A histidine stands partway along a largely nonpolar helix of the target, offering a ring that can both pack and hydrogen bond among alanine, leucine and valine neighbours. The target is a tyrosine specific protein phosphatases domain-containing protein from Chloroflexota, and its partner is a minibinder of 66 residues. All structures and binding outcomes described here come from computation, and none has been measured.

Target sequence: MTVKQNKLDKERLFLTPFSYWVEDNMLAAGEYPGNQYSFNPATTLATLAHQFVAMKRYGLGVNNFASWKISKLLDAGITTFIDLTMDRERPRYEPMLHRERRRRGKRTEYYRFPIIDRNIPETHVMNNILDLIDQKISDGESVYVHCFRGLGRTGIVVACYLIRKGMPNEEALKYIPNLRKGVAGDFRASPETDIQRQFVLNWNDKD

Starting binder sequence: MSSDKPIILNPKPGESPAEYLARAIELRIDTGREVQPLIDEGLITEDIFEEVTDQKAAFDRWLKRN

Computed backbone of the complex, before any changes:
Amino acid sequence: MTVKQNKLDKERLFLTPFSYWVEDNMLAAGEYPGNQYSFNPATTLATLAHQFVAMKRYGLGVNNFASWKISKLLDAGITTFIDLTMDRERPRYEPMLHRERRRRGKRTEYYRFPIIDRNIPETHVMNNILDLIDQKISDGESVYVHCFRGLGRTGIVVACYLIRKGMPNEEALKYIPNLRKGVAGDFRASPETDIQRQFVLNWNDKD
Amino acid sequence: MSSDKPIILNPKPGESPAEYLARAIELRIDTGREVQPLIDEGLITEDIFEEVTDQKAAFDRWLKRN
Repeated sequence: MTVKQNKLDKERLFLTPFSYWVEDNMLAAGEYPGNQYSFNPATTLATLAHQFVAMKRYGLGVNNFASWKISKLLDAGITTFIDLTMDRERPRYEPMLHRERRRRGKRTEYYRFPIIDRNIPETHVMNNILDLIDQKISDGESVYVHCFRGLGRTGIVVACYLIRKGMPNEEALKYIPNLRKGVAGDFRASPETDIQRQFVLNWNDKD
Repeated sequence: MSSDKPIILNPKPGESPAEYLARAIELRIDTGREVQPLIDEGLITEDIFEEVTDQKAAFDRWLKRN
């Protein structure tokens, strides 16, 4: 590794506590970068309390936490956002993304590939996600893939990406904890469910 | 038992509800004792405490790197 790699390593330090590089400067994964509250008022207030507890040390109490997360991802070089959540699952963050990218003079793209929470996509949907990631990386861009917590649905995509890059299926599953070490929720399984792990184990990457 | 009584945490002037709850959550984590505003059912669950504790630890680790 060269001086160029060391400079990129410093830029990785600006990722969030809730995200990780799958492949440095190419693919990152993690939690929903927008507002994570639901339409349940109790969950919304609890989410705000989480944000205050987690952010007090960094001095972001007056700043929007979701806006902060998006800002950090943009500053880390993310230009393509792949959202695996279902429509209406969470408040949309595209307006917030649009505002923050404009402030930075950046072009960004947003794609939604909805997968039912705790479930799996159809084979062709996974291929489309991986093909988009490959296309953006070959164009010199950096991609952020996420669901809600960055565990289940995101874990499937991360594992299948590693398989496409040549990693054996079981190895891909066992590798994810190494990628997530130190990130919020790193003690939780990723992918989350047996059907999700079985999807990865049976995944045959297509030409 | 008097040691089992909840801690009464009064809000500060100008403190938002979220800031008040954040202080209460930290106090509960630090002491292990119930805190009055958290006793209200439906606002804070055990899953939320686990999540807050984990996120706080992850943020502390992230700050040490930066």

The starting binder has no reliably predicted position on the target. Each design is compared with the parent sequence, the best one found up to that point.

## Design 1: Gln55His

Against the parent sequence, the Gln55His variant roughly ties on predicted affinity. Neither residue at this position in the binder's second helix yields a dependable complex, so there are no contacts to compare. The parent is kept.

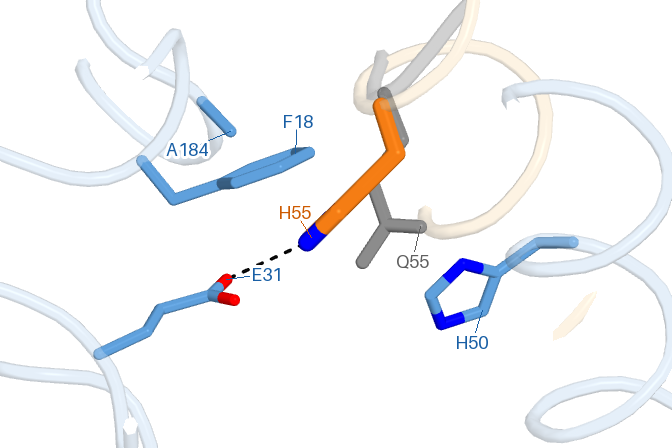
Gln55His, with the old side chain in gray, the new one in orange, and target Phe18, Glu31, His50 and Ala184 in blue. In every panel, a dashed line is a polar contact in that particular model; the description keeps to bonds found in a majority of the models.

## Design 2: Lys56Leu

With Lys56Leu, the binder is predicted to bind better. It now takes up a defined position, with Leu56 of the second helix resting against target His50 and Val53. Leucine probably suits this patch because it covers nonpolar surface without burying a charge. This design becomes the parent sequence.

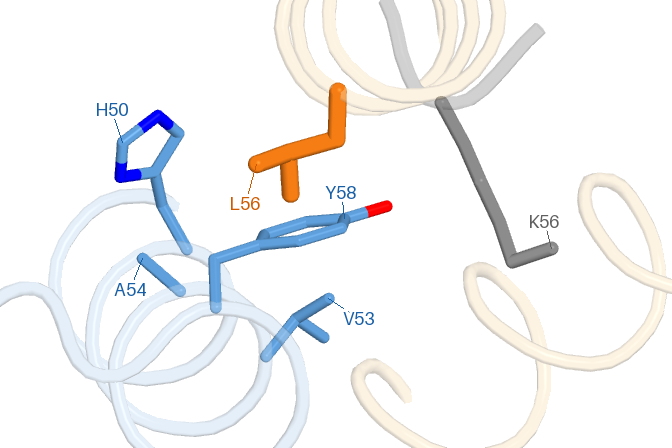
Lys56Leu beside target His50, Val53, Ala54 and Tyr58.

## Design 3: Leu56Tyr+Ala58Leu

Modelling indicates that Leu56Tyr+Ala58Leu greatly weakens the interface. In the parent, Leu56 meets target His50 and Val53, and Ala58, on the same helix, meets target Ala184. The variant cannot be placed reliably. Either larger side chain may crowd the target, but their effects cannot be separated.

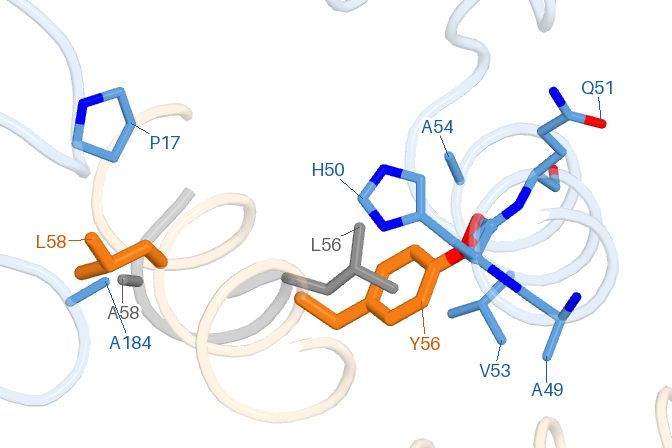
Leu56Tyr+Ala58Leu with target Pro17, His50, Val53 and Ala184.

## Design 4: Leu21Asp+Ala58Ser

The effect of Leu21Asp+Ala58Ser is a large fall in predicted affinity. Leu21, in the binder's first helix, lies against target Leu45, and Ala58 against target Ala184. Polar groups plausibly suit these nonpolar partners poorly, though neither replacement is tested alone and the variant's placement is uncertain.

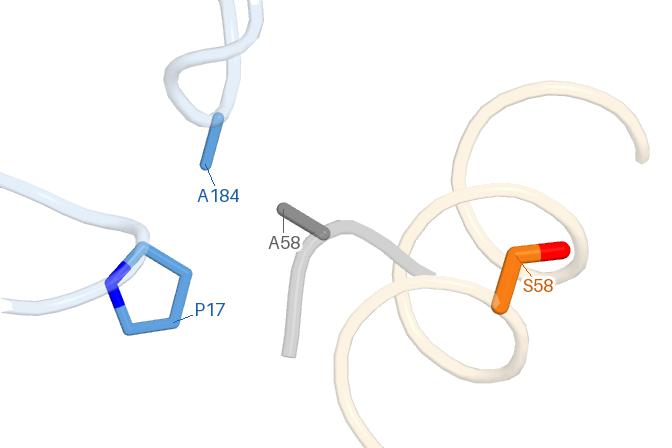
Ala58Ser, overlaid on the parent's pose, near target Pro17 and Ala184.

## Design 5: Ile25Val

Compared with the parent sequence, the Ile25Val variant loses on predicted affinity. Ile25 of the first helix touches target Val53, whereas the variant has no clear binding mode. Valine is shorter by one carbon and may fall short of the target helix.

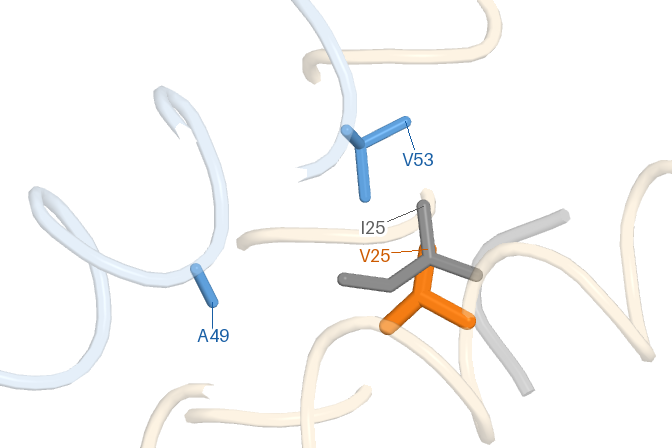
Ile25Val facing target Ala49 and Val53.

## Design 6: Ala22Ile

As for Ala22Ile, the binder is expected to bind far worse. Ala22 of the first helix sits against target Phe52, and with isoleucine no trustworthy complex emerges. The space beside the ring probably admits a methyl group but little more.

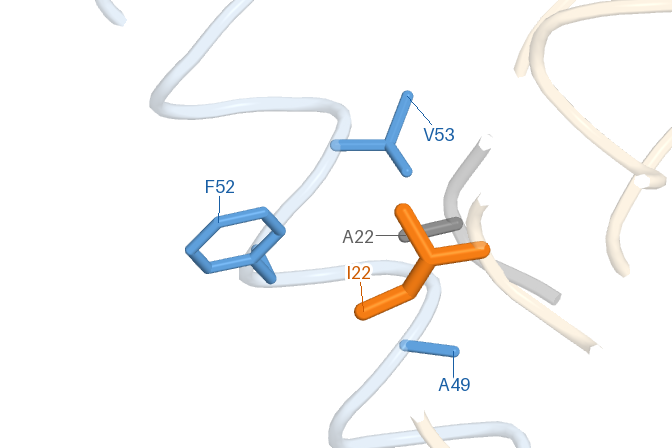
Ala22Ile next to target Ala49, Phe52 and Val53.

## Design 7: Phe59Lys

In the model, Phe59Lys severely weakens the interface. Phe59 of the second helix nestles among target Pro17, Tyr58, Leu60, Phe65 and Trp68. Lysine would remove the ring and bring a charge into this hydrophobic pocket, a likely reason that the variant lacks a defined position.

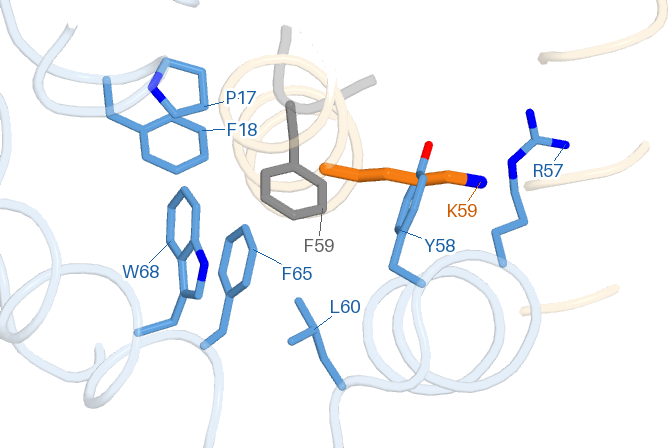
Phe59Lys, overlaid on the parent's pose, among target Pro17, Tyr58, Leu60, Phe65 and Trp68.

## Design 8: Ala22Glu+Ile39Tyr

Ala22Glu+Ile39Tyr lowers computed affinity sharply and leaves the binding mode unresolved. The parent's Ala22 contacts target Phe52, while its Ile39 lies in a loop without lasting target contact. Glutamate, like isoleucine, may be too large for position 22, but the loop replacement could also contribute.

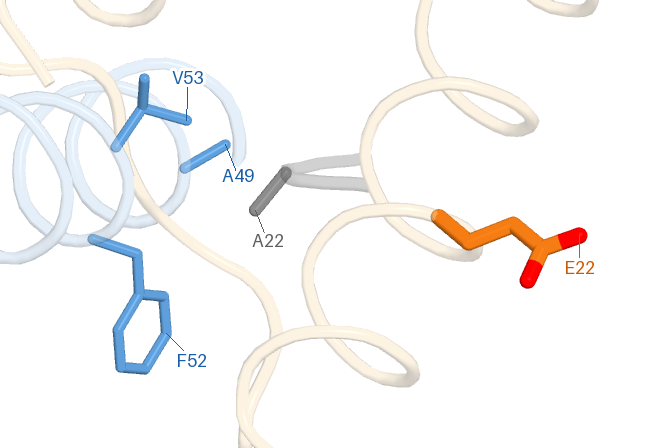
Ala22Glu, overlaid on the parent's pose, with target Ala49, Phe52 and Val53.

## Design 9: Ile29Arg

Against its parent, the Ile29Arg variant falls behind on predicted affinity. Ile29 of the first helix only grazes target Val53, Arg57 and Tyr58. An arginine here might repel target Arg57, although the variant gives no reliable structure in which to check this.

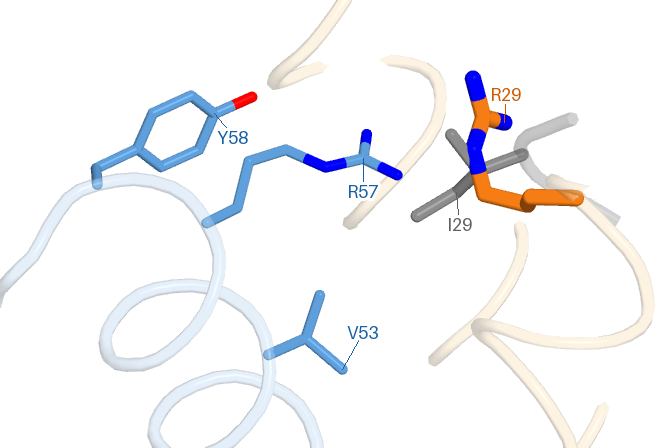
Ile29Arg near target Val53, Arg57 and Tyr58.

## Design 10: Gln55His

With Gln55His, now made alongside Leu56, the binder is predicted to bind far better. Gln55 lies against target Phe18 and Phe65 and hydrogen bonds to target Glu31, Gln36 and His50. Histidine keeps all of these and adds packing against Gln36. Elsewhere, binder Glu26 stops packing against target Arg57, and binder Lys64 approaches that like charge.

These small shifts hardly explain so large a gain, though a rigid ring may hold the hydrogen bonds more steadily. The same replacement is neutral in Design 1, which suggests that it helps once Leu56 has seated the helix. This design becomes the parent sequence.

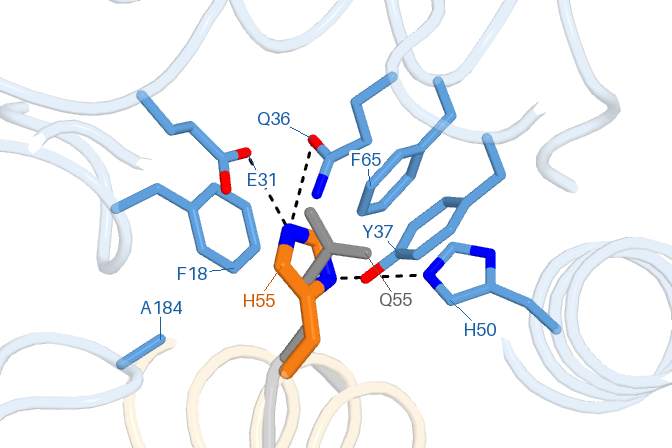
Gln55His among target Phe18, Glu31, Gln36, His50 and Phe65.

## Design 11: Glu26Lys

The calculation shows Glu26Lys greatly weakening the interface. Glu26 of the first helix touches target Val53 and forms salt bridges with target Lys56 and Arg57. Reversing its charge presumably turns attraction into repulsion, and the variant finds no convincing placement.

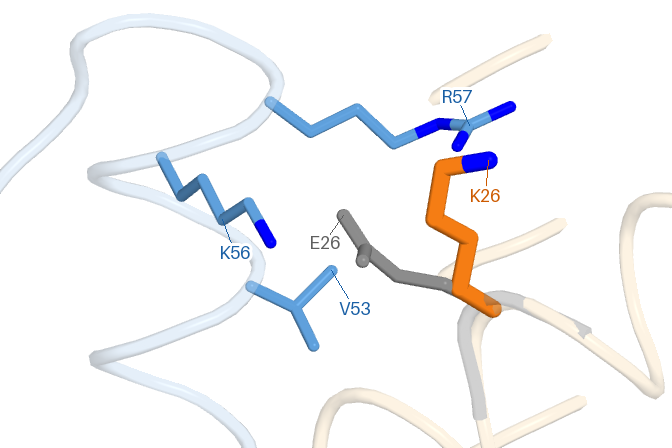
Glu26Lys, overlaid on the parent's pose, facing target Val53, Lys56 and Arg57.

## Design 12: Phe59Asn

Phe59Asn brings a steep drop in predicted affinity. The parent's Phe59 contacts target Pro17, Phe18, Tyr58, Leu60, Phe65 and Trp68, while the variant's position is uncertain. Since neutral asparagine fares badly, as lysine does, the loss of the large nonpolar ring is the likely common cause.

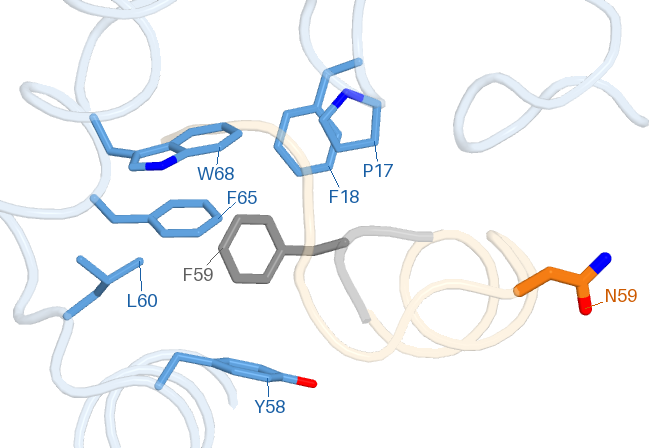
Phe59Asn, overlaid on the parent's pose, among target Phe18, Tyr58, Leu60, Phe65 and Trp68.

## Design 13: Glu26Ala

Relative to the parent sequence, the Glu26Ala variant loses heavily on predicted affinity. Alanine cannot form the salt bridges to target Lys56 and Arg57, and no dependable complex results. It adds no positive charge, so the glutamate's own contacts appear to matter.

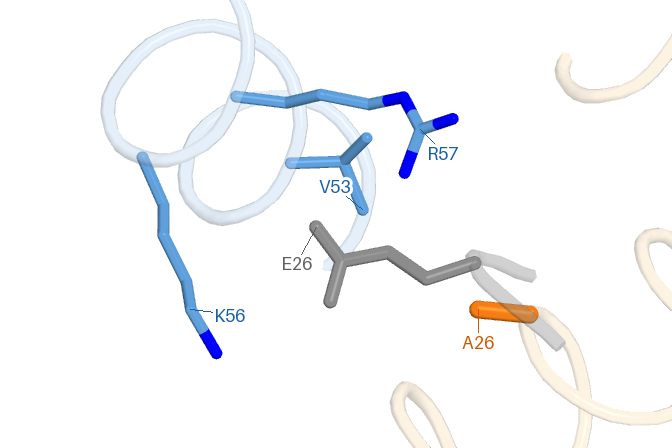
Glu26Ala, overlaid on the parent's pose, with target Val53, Lys56 and Arg57.

## Design 14: Asp54Ile

As for Asp54Ile, predicted binding ends up far worse. Asp54 of the second helix hydrogen bonds to the backbone of target Gly185 and leans on target Phe187. Isoleucine keeps the Phe187 contact and reaches target Ala184, but forfeits the hydrogen bond. That bond seems to outweigh the gains, which also include binder Glu26 packing against target Arg57 and a salt bridge from binder Glu51 to target Arg188.

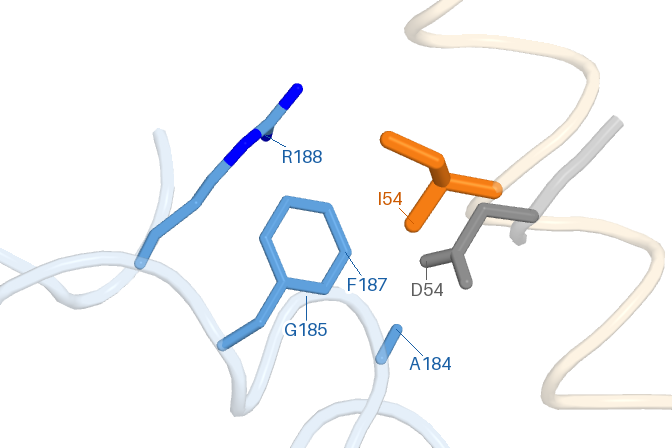
Asp54Ile beside target Ala184, Gly185, Phe187 and Arg188.

## Design 15: His55Tyr

Modelling suggests that His55Tyr leaves the interface far weaker. His55 fits against target Phe18 and Phe65 while hydrogen bonding to target Glu31, Gln36 and His50. Tyrosine is probably too long to reproduce this arrangement, and the variant cannot be positioned with confidence.

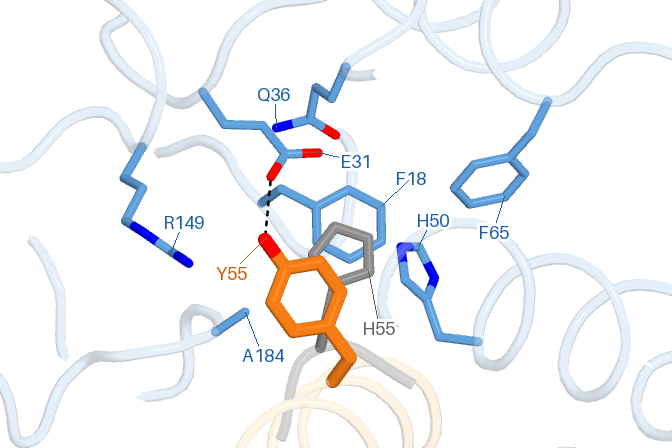
His55Tyr with target Phe18, Glu31, Gln36, His50 and Phe65.

## Design 16: His55Arg

The effect of His55Arg is much lower computed affinity. Arginine contacts target Phe18 and His50 and forms a salt bridge with target Glu31, but gives up histidine's hydrogen bonds and comes near the positive charge of target Lys69. Binder Arg61 gains a hydrogen bond to the backbone of target Gly182, while binder Ile44 and Glu51 lose packing against target Ala46 and Arg149, respectively. The site appears to favor a compact hydrogen bonding group over a long, charged one.

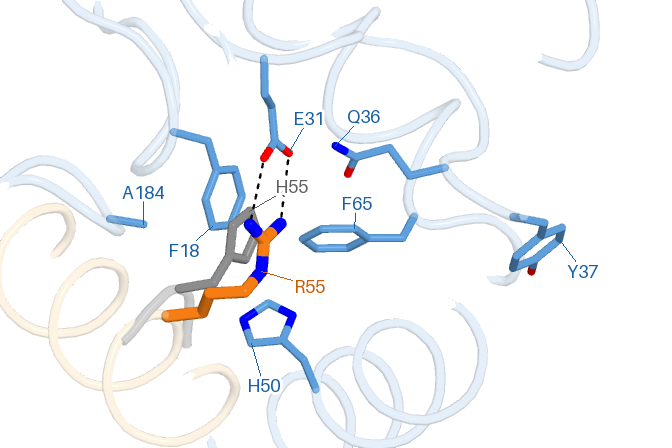
His55Arg amid target Phe18, Glu31, Gln36, His50 and Phe65.

## Design 17: Ala18Leu+Val52Ile

Against the parent sequence, the Ala18Leu+Val52Ile variant wins on predicted affinity. In the first helix, Leu18 keeps alanine's contact with target Leu48 and exchanges target Phe52 for Ala49. In the second, Ile52 meets target Tyr37, Ala46 and His50, just as valine does.

Binder Leu21 and Ile25 now also reach target Ala49, and binder Glu26 packs against target Arg57, while binder Lys64 moves away from it. Binder Glu19 and Ile44 lose contact with target Phe52 and Leu45, respectively. Closer packing along the target helix may explain the gain, but neither replacement can be credited alone. Both are carried forward.

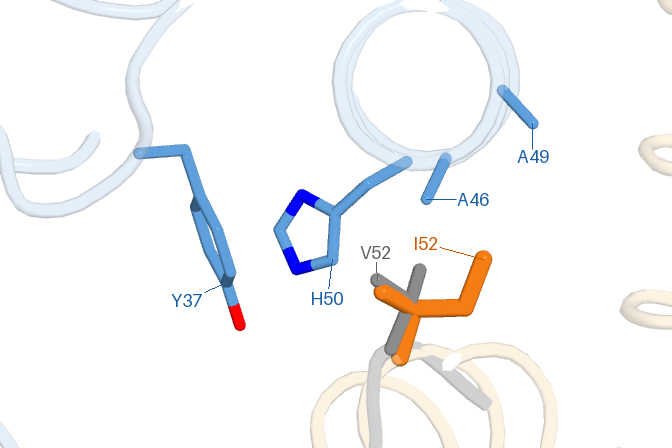
Val52Ile with target Tyr37, Ala46, Ala49 and His50.

## What the target asks of a binder

The best design is Design 17, which carries Ala18Leu+Val52Ile+Gln55His+Lys56Leu. Its interface is modelled with confidence, and it is predicted to bind far better than the starting binder.

Final binder sequence: MSSDKPIILNPKPGESPLEYLARAIELRIDTGREVQPLIDEGLITEDIFEEITDHLAAFDRWLKRN

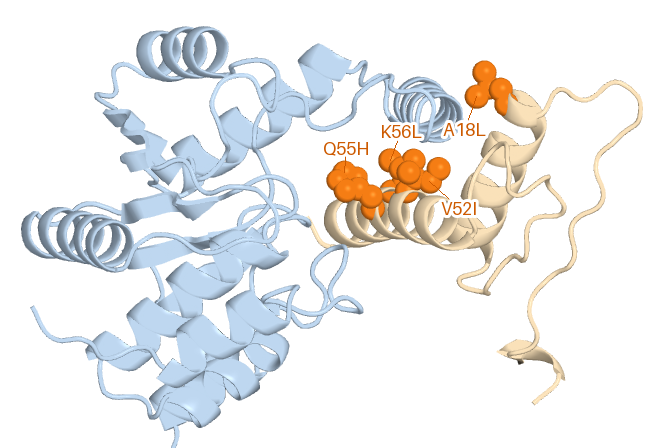
The whole final complex, with the target in pale blue, the binder in pale orange and the side chains that differ from the start as orange spheres.

On the binder's second helix, the predictions favor phenylalanine at 59 for the pocket lined by target Tyr58, Phe65 and Trp68, and leucine at 56 against target His50 and Val53. They also favor histidine at 55, hydrogen bonded to target Glu31 and His50, and aspartate at 54 for the backbone of target Gly185.

On the first helix, they favor glutamate at 26 opposite target Lys56 and Arg57, a small alanine at 22, and isoleucines at 25 and 29. Leu18 and the second helix's Ile52 are favored as a pair, while the case for keeping binder Leu21 and Ala58 rests only on combined replacements.

The predictions weigh against positive charge at binder positions 26, 29, 55, 56 and 59, extra bulk at 22 or 55, and a shorter side chain at 25. They also disfavor a polar residue at 59, and nonpolar substitutes for the acids at 26 and 54.